# Fitting a minibinder to a DUF302 domain-containing protein

The starting design is a helical minibinder of 93 residues, set against a DUF302 domain-containing protein.

Target: MSEDPLKKLSDLASEAHTRIQQVHQHINPVVGVRRGMRDIGIPADAMTIDCLRTRRRIVLVLHDEDPGVLLYQFSTIDEDIGLDFQRMAMADVNVATLFSWMEDYFSDEAPDSPIH

Starting design: NRKERMIKYYKTVKRVLKKLRKMAESGDIDDDEMEELFKEVERAGSGAISTDFPIILYLLKIHMNRKDKEKILFYIDVLEKLVDEQLEKLRRQ

Structure prediction before any mutation:
Amino acid sequence: MSEDPLKKLSDLASEAHTRIQQVHQHINPVVGVRRGMRDIGIPADAMTIDCLRTRRRIVLVLHDEDPGVLLYQFSTIDEDIGLDFQRMAMADVNVATLFSWMEDYFSDEAPDSPIH
Amino acid sequence: NRKERMIKYYKTVKRVLKKLRKMAESGDIDDDEMEELFKEVERAGSGAISTDFPIILYLLKIHMNRKDKEKILFYIDVLEKLVDEQLEKLRRQ
Repeated sequence: MSEDPLKKLSDLASEAHTRIQQVHQHINPVVGVRRGMRDIGIPADAMTIDCLRTRRRIVLVLHDEDPGVLLYQFSTIDEDIGLDFQRMAMADVNVATLFSWMEDYFSDEAPDSPIH
Repeated sequence: NRKERMIKYYKTVKRVLKKLRKMAESGDIDDDEMEELFKEVERAGSGAISTDFPIILYLLKIHMNRKDKEKILFYIDVLEKLVDEQLEKLRRQ
């Protein structure tokens, strides 16, 4: 019973969305799952978490050849993402992680954050 | 204009992919030259709307760093097809 990392990430994002709505009603992120890279032979999935109000986007990537690693980037909906991905262990990713990212990045004010 | 920026971006990527292919085929991947080529892509910016394209570019960079020739050539093939499709689409606008 190996865990599906995309399912784990999706479940975490759903719970973080629930929590962010309870604390900050104006932050209503939209989660998108992208599996189309597999149709062209690229063994990766992506997830986007979008704040439509601020036009900010969190991009998350799960690459089969780097199991246990989450690649992520903070970007905007209106521009292509850059090549500046950060890495962290999936074991360290939890609801509080995603909630904190949503809170810090989707606020009306730019937070002081090491998210680069 | 946005169309012109997109055409310039994809032409830059196409040129970079050709150079990366030569490195991989020769078996001599110069890390400094490789890094400068990816920085050239970043400096070109993008008007592209697709999230997948930059992800695939980044994954190519991972395989370049690992010197995995088979994967490098496969990712370049995928990216070149996507670039050609985008340039064709932009030409028809």

The binder's third helix lies across the target's strands, reaching Met37, Val61, Ile81 and Phe85. Its fourth helix covers the target's Ile40 and Ile42, and the loop before the third helix hydrogen-bonds to the target's Asp80.

All structures and effects on binding here are computed, not measured. Each step swaps binder residues in the best design so far, the incumbent.

## 1. D52T, I55L and L59F

With these swaps, the binder's predicted hold loosens sharply. Thr52 only grazes the target's Met37, which Asp52 packs against. Leu55 adds the target's Phe85, and Phe59 spreads from the target's His63 to Ile42, Ala44 and Val61. A binder salt bridge from Arg66 to the target's Asp66 disappears. Crowding is possible, but no swap can be singled out.

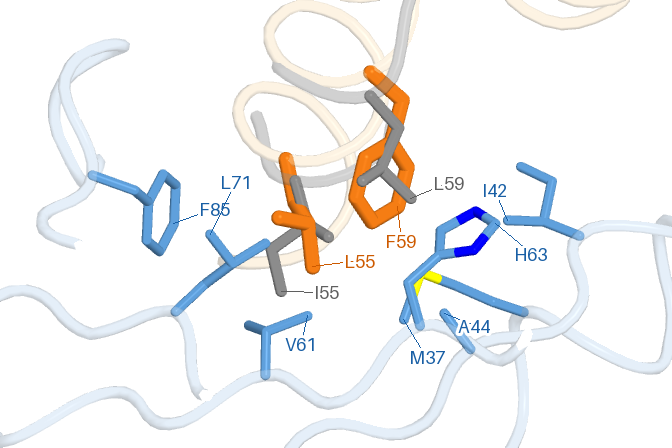
I55L and L59F near the target's Met37, Val61, His63 and Phe85, with old side chains gray, new ones orange and target residues blue. Here and below, any dashes link polar atoms that lie close in one sampled model; some don't hold up in repeat predictions, and the text doesn't count them.

## 2. I56F

The I56F variant is expected to lose much of its affinity. The ring keeps isoleucine's contacts with the target's Met37 and Ile42 and adds Ile40. Contacts alone do not explain the loss; a rigid ring may fit poorly among these aliphatic side chains.

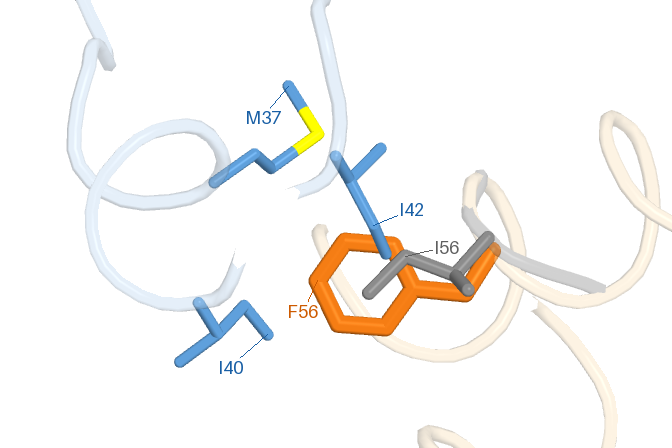
I56F beside the target's Met37, Ile40 and Ile42.

## 3. E42G, I56M and F74E

With these swaps in place, the target is predicted to be engaged about as well as by the incumbent. Binder positions 42 and 74 give up the target's Leu83 and Gly41, respectively, while Met56 adds its Ile40. Either the lost contacts matter little or the changes offset each other.

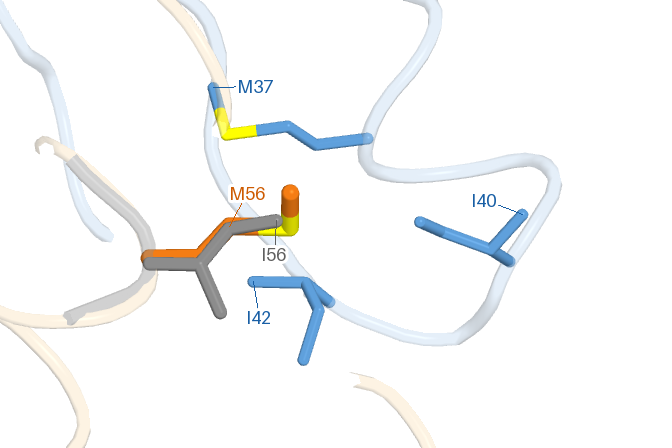
I56M beside the target's Met37, Ile40 and Ile42.

## 4. I56M

Modelled binding with I56M alone is on par with the incumbent's. Methionine touches the target's Met37, Ile40 and Ile42, just as phenylalanine does, but its flexible chain probably adapts where the ring cannot. The starting design remains the incumbent.

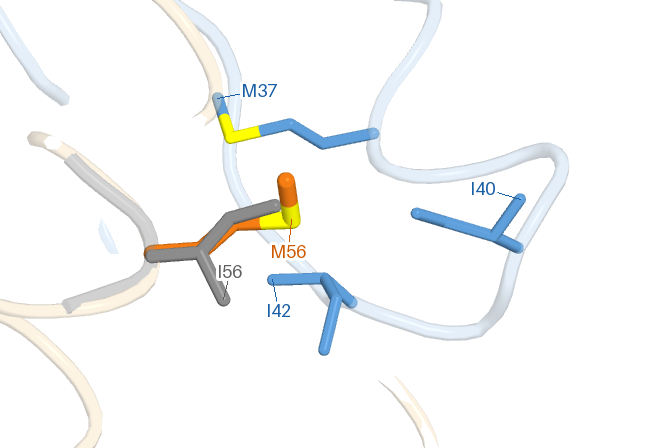
I56M with the target's Met37, Ile40 and Ile42.

## 5. I55L, R66F and F74S

This combination is predicted to be strongly unfavorable. Leu55 trades the target's Ile81 for Phe85, and Ser74 leaves the target's Gly41. Phe66 loses arginine's salt bridge to the target's Asp66, along with its proximity to the like-charged Arg87. Both variants carrying I55L fare badly, though neither isolates it.

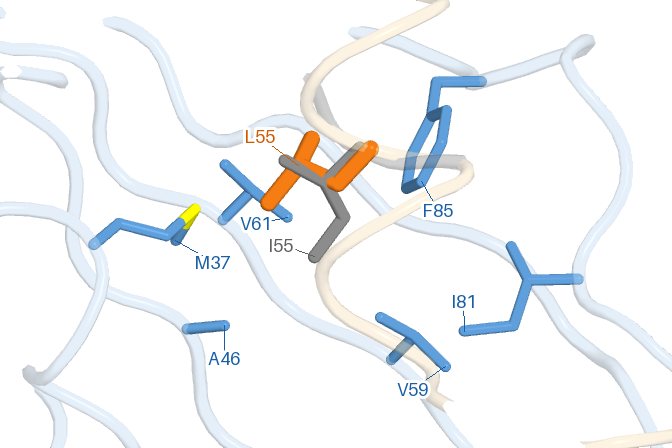
I55L among the target's Met37, Val61, Ile81 and Phe85.

## 6. E42R, S46G and L82F

With these swaps, the computed hold loosens. Arg42 replaces packing on the target's Leu83 with a salt bridge to its Asp84. Gly46 lacks serine's hydrogen bond to the target's Asp80, and Phe82 loses leucine's contact with the target's Ile40. The new charge pair apparently cannot cover the losses.

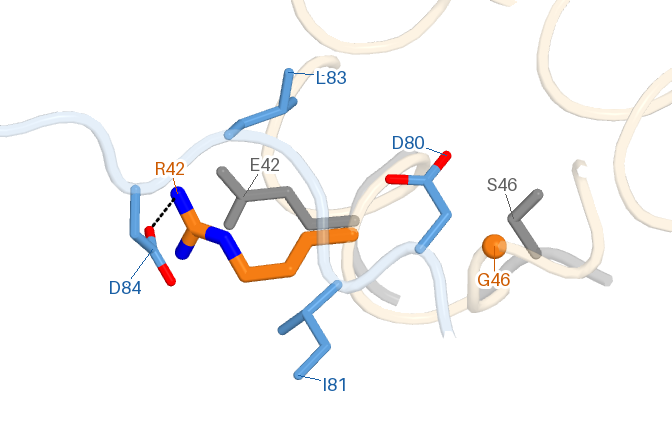
E42R and S46G near the target's Asp80, Leu83 and Asp84.

## 7. D52A

The D52A variant is expected to keep about the incumbent's affinity. Alanine packs against the target's Met37 as aspartate does, suggesting that the carboxylate contributes little in this design.

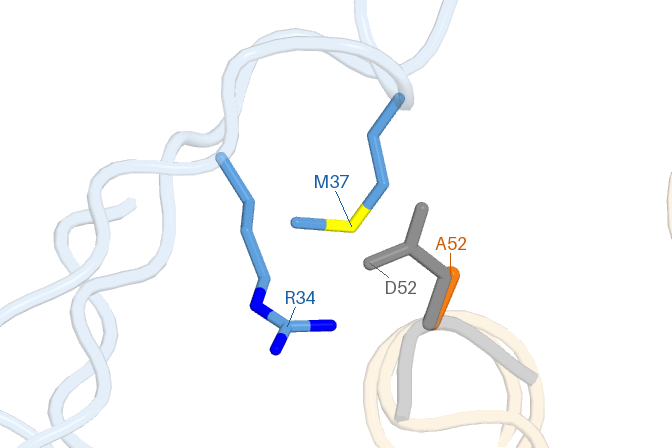
D52A near the target's Arg34 and Met37.

## 8. T51L

With T51L in place, the target is predicted to be engaged better than by the incumbent. Threonine hydrogen-bonds to the target's Arg57; leucine instead packs against its Arg34, Val59 and Ile81. Covering this largely nonpolar patch probably repays the lost bond. Elsewhere, the binder's Ile55 leaves the target's Ile81, and its Tyr75 gains a hydrogen bond to the target's His63. This variant becomes the incumbent.

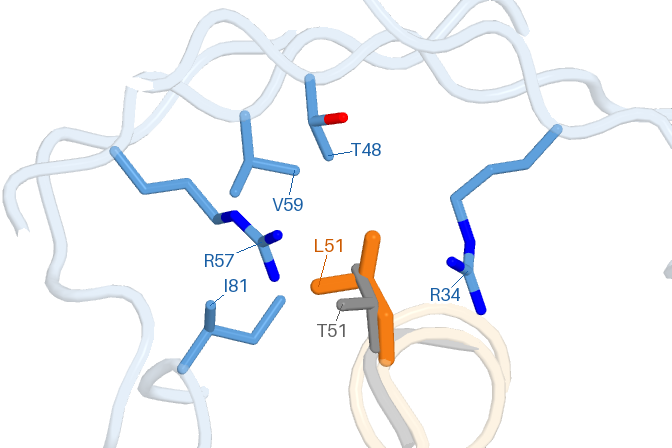
T51L among the target's Arg34, Arg57, Val59 and Ile81.

## 9. E42V, Y58E and V78F

Modelled binding of this variant is weaker than the incumbent's. Val42 stays on the target's Leu83, and Phe78 on its Ile40 and Ile42. Glu58 keeps the target's Phe85 but loses tyrosine's contact with Leu71. A charge against this hydrophobic surface is a plausible cost, though it is not tested alone.

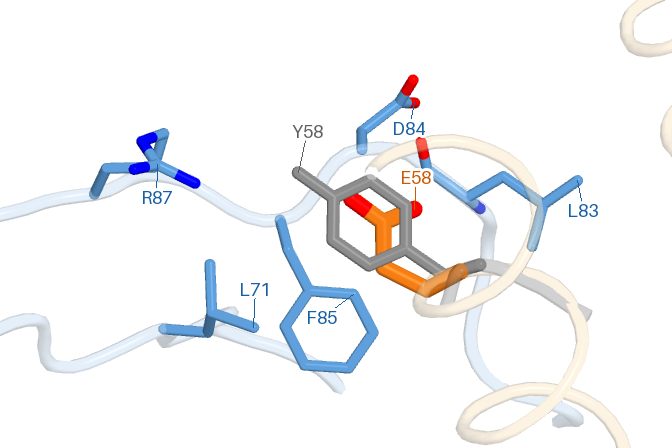
Y58E near the target's Leu71, Leu83 and Phe85.

## 10. A48S

A48S has no appreciable predicted effect. Alanine and serine both hydrogen-bond to the target's Asp80 through their backbone, which likely explains the indifference.

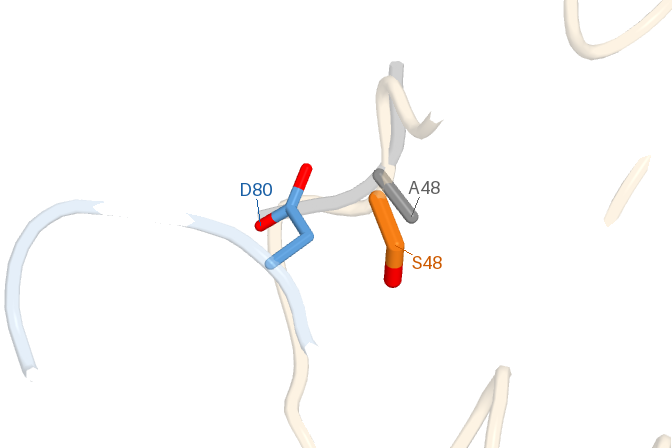
A48S beside the target's Asp80.

## 11. L51M, I56L and L82R

With these swaps, the predicted hold loosens greatly. Met51 keeps leucine's partners and adds the target's Thr48. Leu56 retains the target's Ile42 but loses Met37, while Arg82, like the leucine it replaces, scarcely reaches the target's Ile40. The binder's Asp52 also loses a salt bridge that the incumbent makes with the target's Arg34. The penalty may be shared.

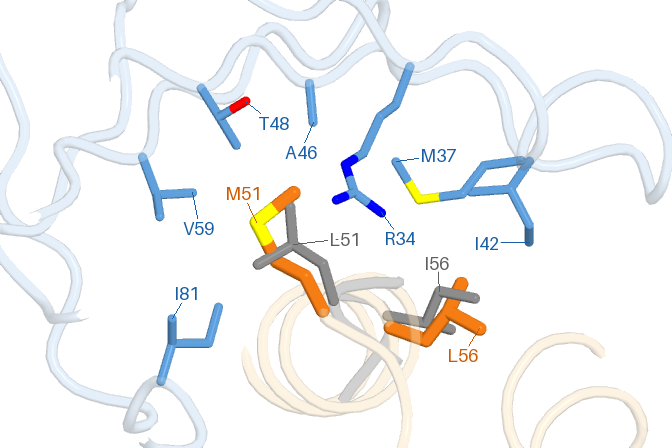
L51M and I56L near the target's Arg34, Met37, Ile42 and Thr48.

## 12. S46R

The S46R variant is expected to roughly match the incumbent's affinity. Arginine extends serine's contact with the target's Asp80 to Ile81 and Gly82. Any benefit may be offset by the cost of restraining a long side chain.

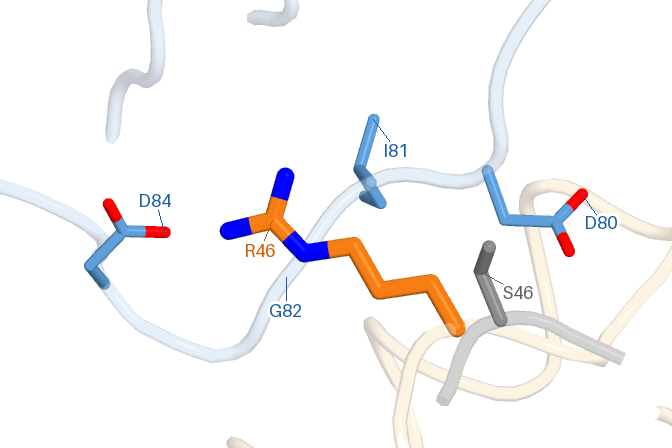
S46R along the target's Asp80, Ile81 and Gly82.

## 13. Y75H

With Y75H in place, the target is predicted to be engaged about as well as before. Histidine still packs on the target's Ile42 but loses tyrosine's hydrogen bonds to the target's His63 and Glu65. Those bonds seem dispensable.

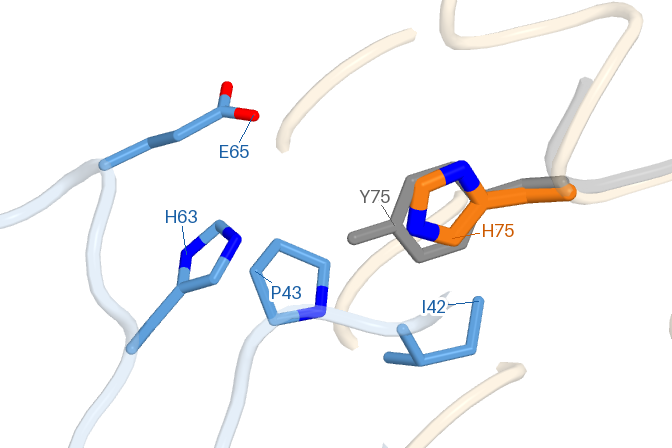
Y75H near the target's Ile42, His63 and Glu65.

## 14. E42Y, A48R and L59T

Modelled binding of this variant is far weaker than the incumbent's. Tyr42 only brushes the target's Leu83, Arg48 reaches its Asp78, and Thr59 adds a hydrogen bond to its His63. The binder shifts, separating its Ile56 from the target's Met37 and its Arg66 from the target's Asp66. The new polar contacts apparently do not compensate.

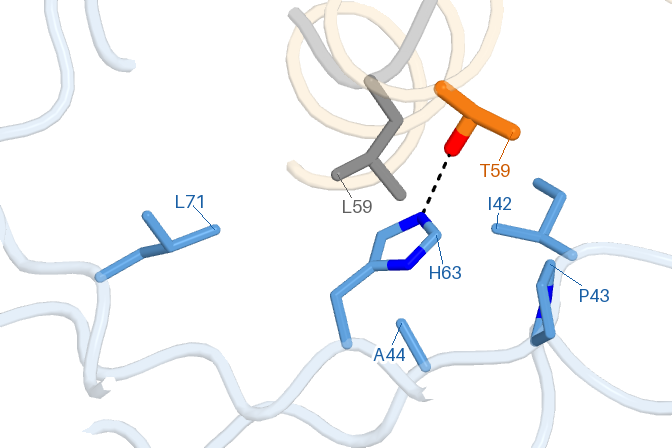
L59T near the target's Ile42, Ala44, His63 and Leu71.

## 15. L59A

L59A is predicted to be unfavorable. Leucine rests against the target's His63, which alanine hardly reaches, so the swap probably leaves a gap. The setbacks involving phenylalanine and threonine, though confounded by other swaps, also fit a need for a medium-sized hydrophobic residue.

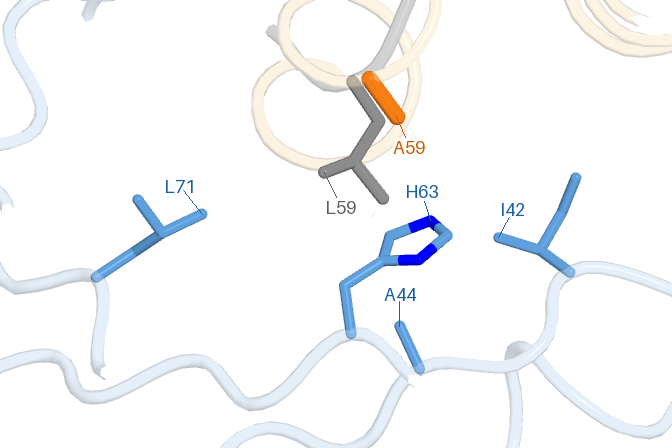
L59A near the target's Ile42, Ala44, His63 and Leu71.

## 16. K61H

With K61H, the computed hold is essentially unchanged. Neither lysine nor histidine makes lasting contact with the target here, so the T51L design stays the incumbent.

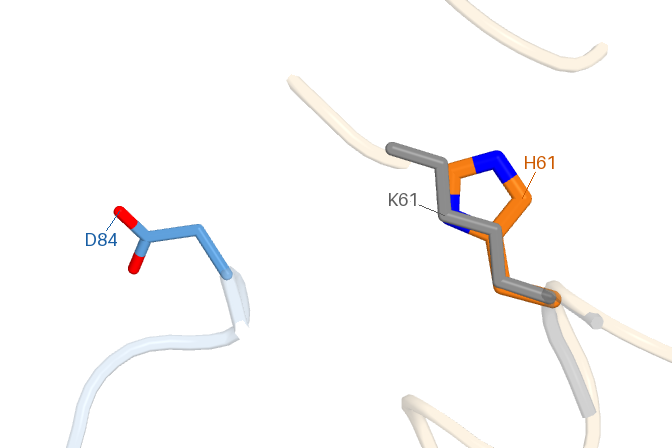
K61H near the target's Asp84.

## 17. S46V, P54L and I56M

This variant is expected to gain affinity. Val46 replaces serine's packing on the target's Asp80 with a backbone hydrogen bond. Leu54 keeps proline's contact with the target's Ile81 and adds Asp80, and Met56 adds the target's Ile40. The binder's Lys61 now hydrogen-bonds to the backbone of the target's Leu83. Since I56M alone was neutral earlier, a closer fit around the target's Asp80 is a plausible cause, but no swap is isolated. All are carried forward.

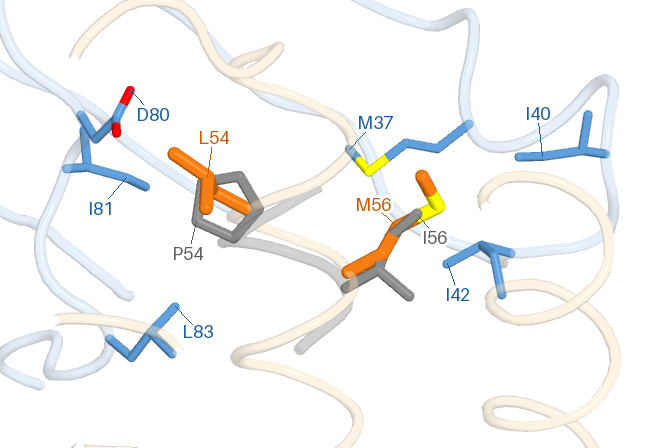
I56M and P54L near the target's Met37, Ile40, Ile42, Asp80 and Ile81.

## What the target asks of a binder

The best design combines S46V, T51L, P54L and I56M. Its predicted binding is far better than the starting design's, and its interface is modelled with confidence.

Final design: NRKERMIKYYKTVKRVLKKLRKMAESGDIDDDEMEELFKEVERAGVGAISLDFLIMLYLLKIHMNRKDKEKILFYIDVLEKLVDEQLEKLRRQ

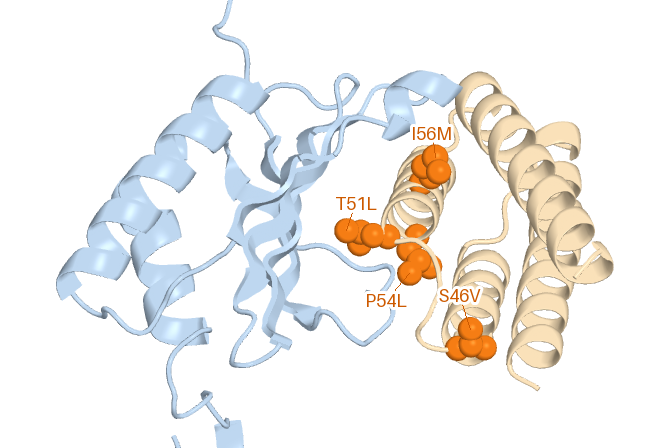
The final complex, with the target pale blue, the binder pale orange and side chains that differ from the start as orange spheres.

The predictions favor a close hydrophobic fit along the binder's third helix: leucine at 51 against the target's Val59 and Ile81, isoleucine or methionine at 56 against its Met37 and Ile42, and leucine at 59 against its His63. With less certainty, they favor Leu54, Ile55 and Tyr58 in the binder, along with Arg66 paired with the target's Asp66.

The binder's loop at 46 to 49 holds the target's Asp80 through its backbone. Some side-chain variety is tolerated at binder positions 46, 48, 52, 61 and 75. The predictions argue against phenylalanine at binder position 56, against alanine at 59, and against relying on extra polar contacts to make up for lost packing.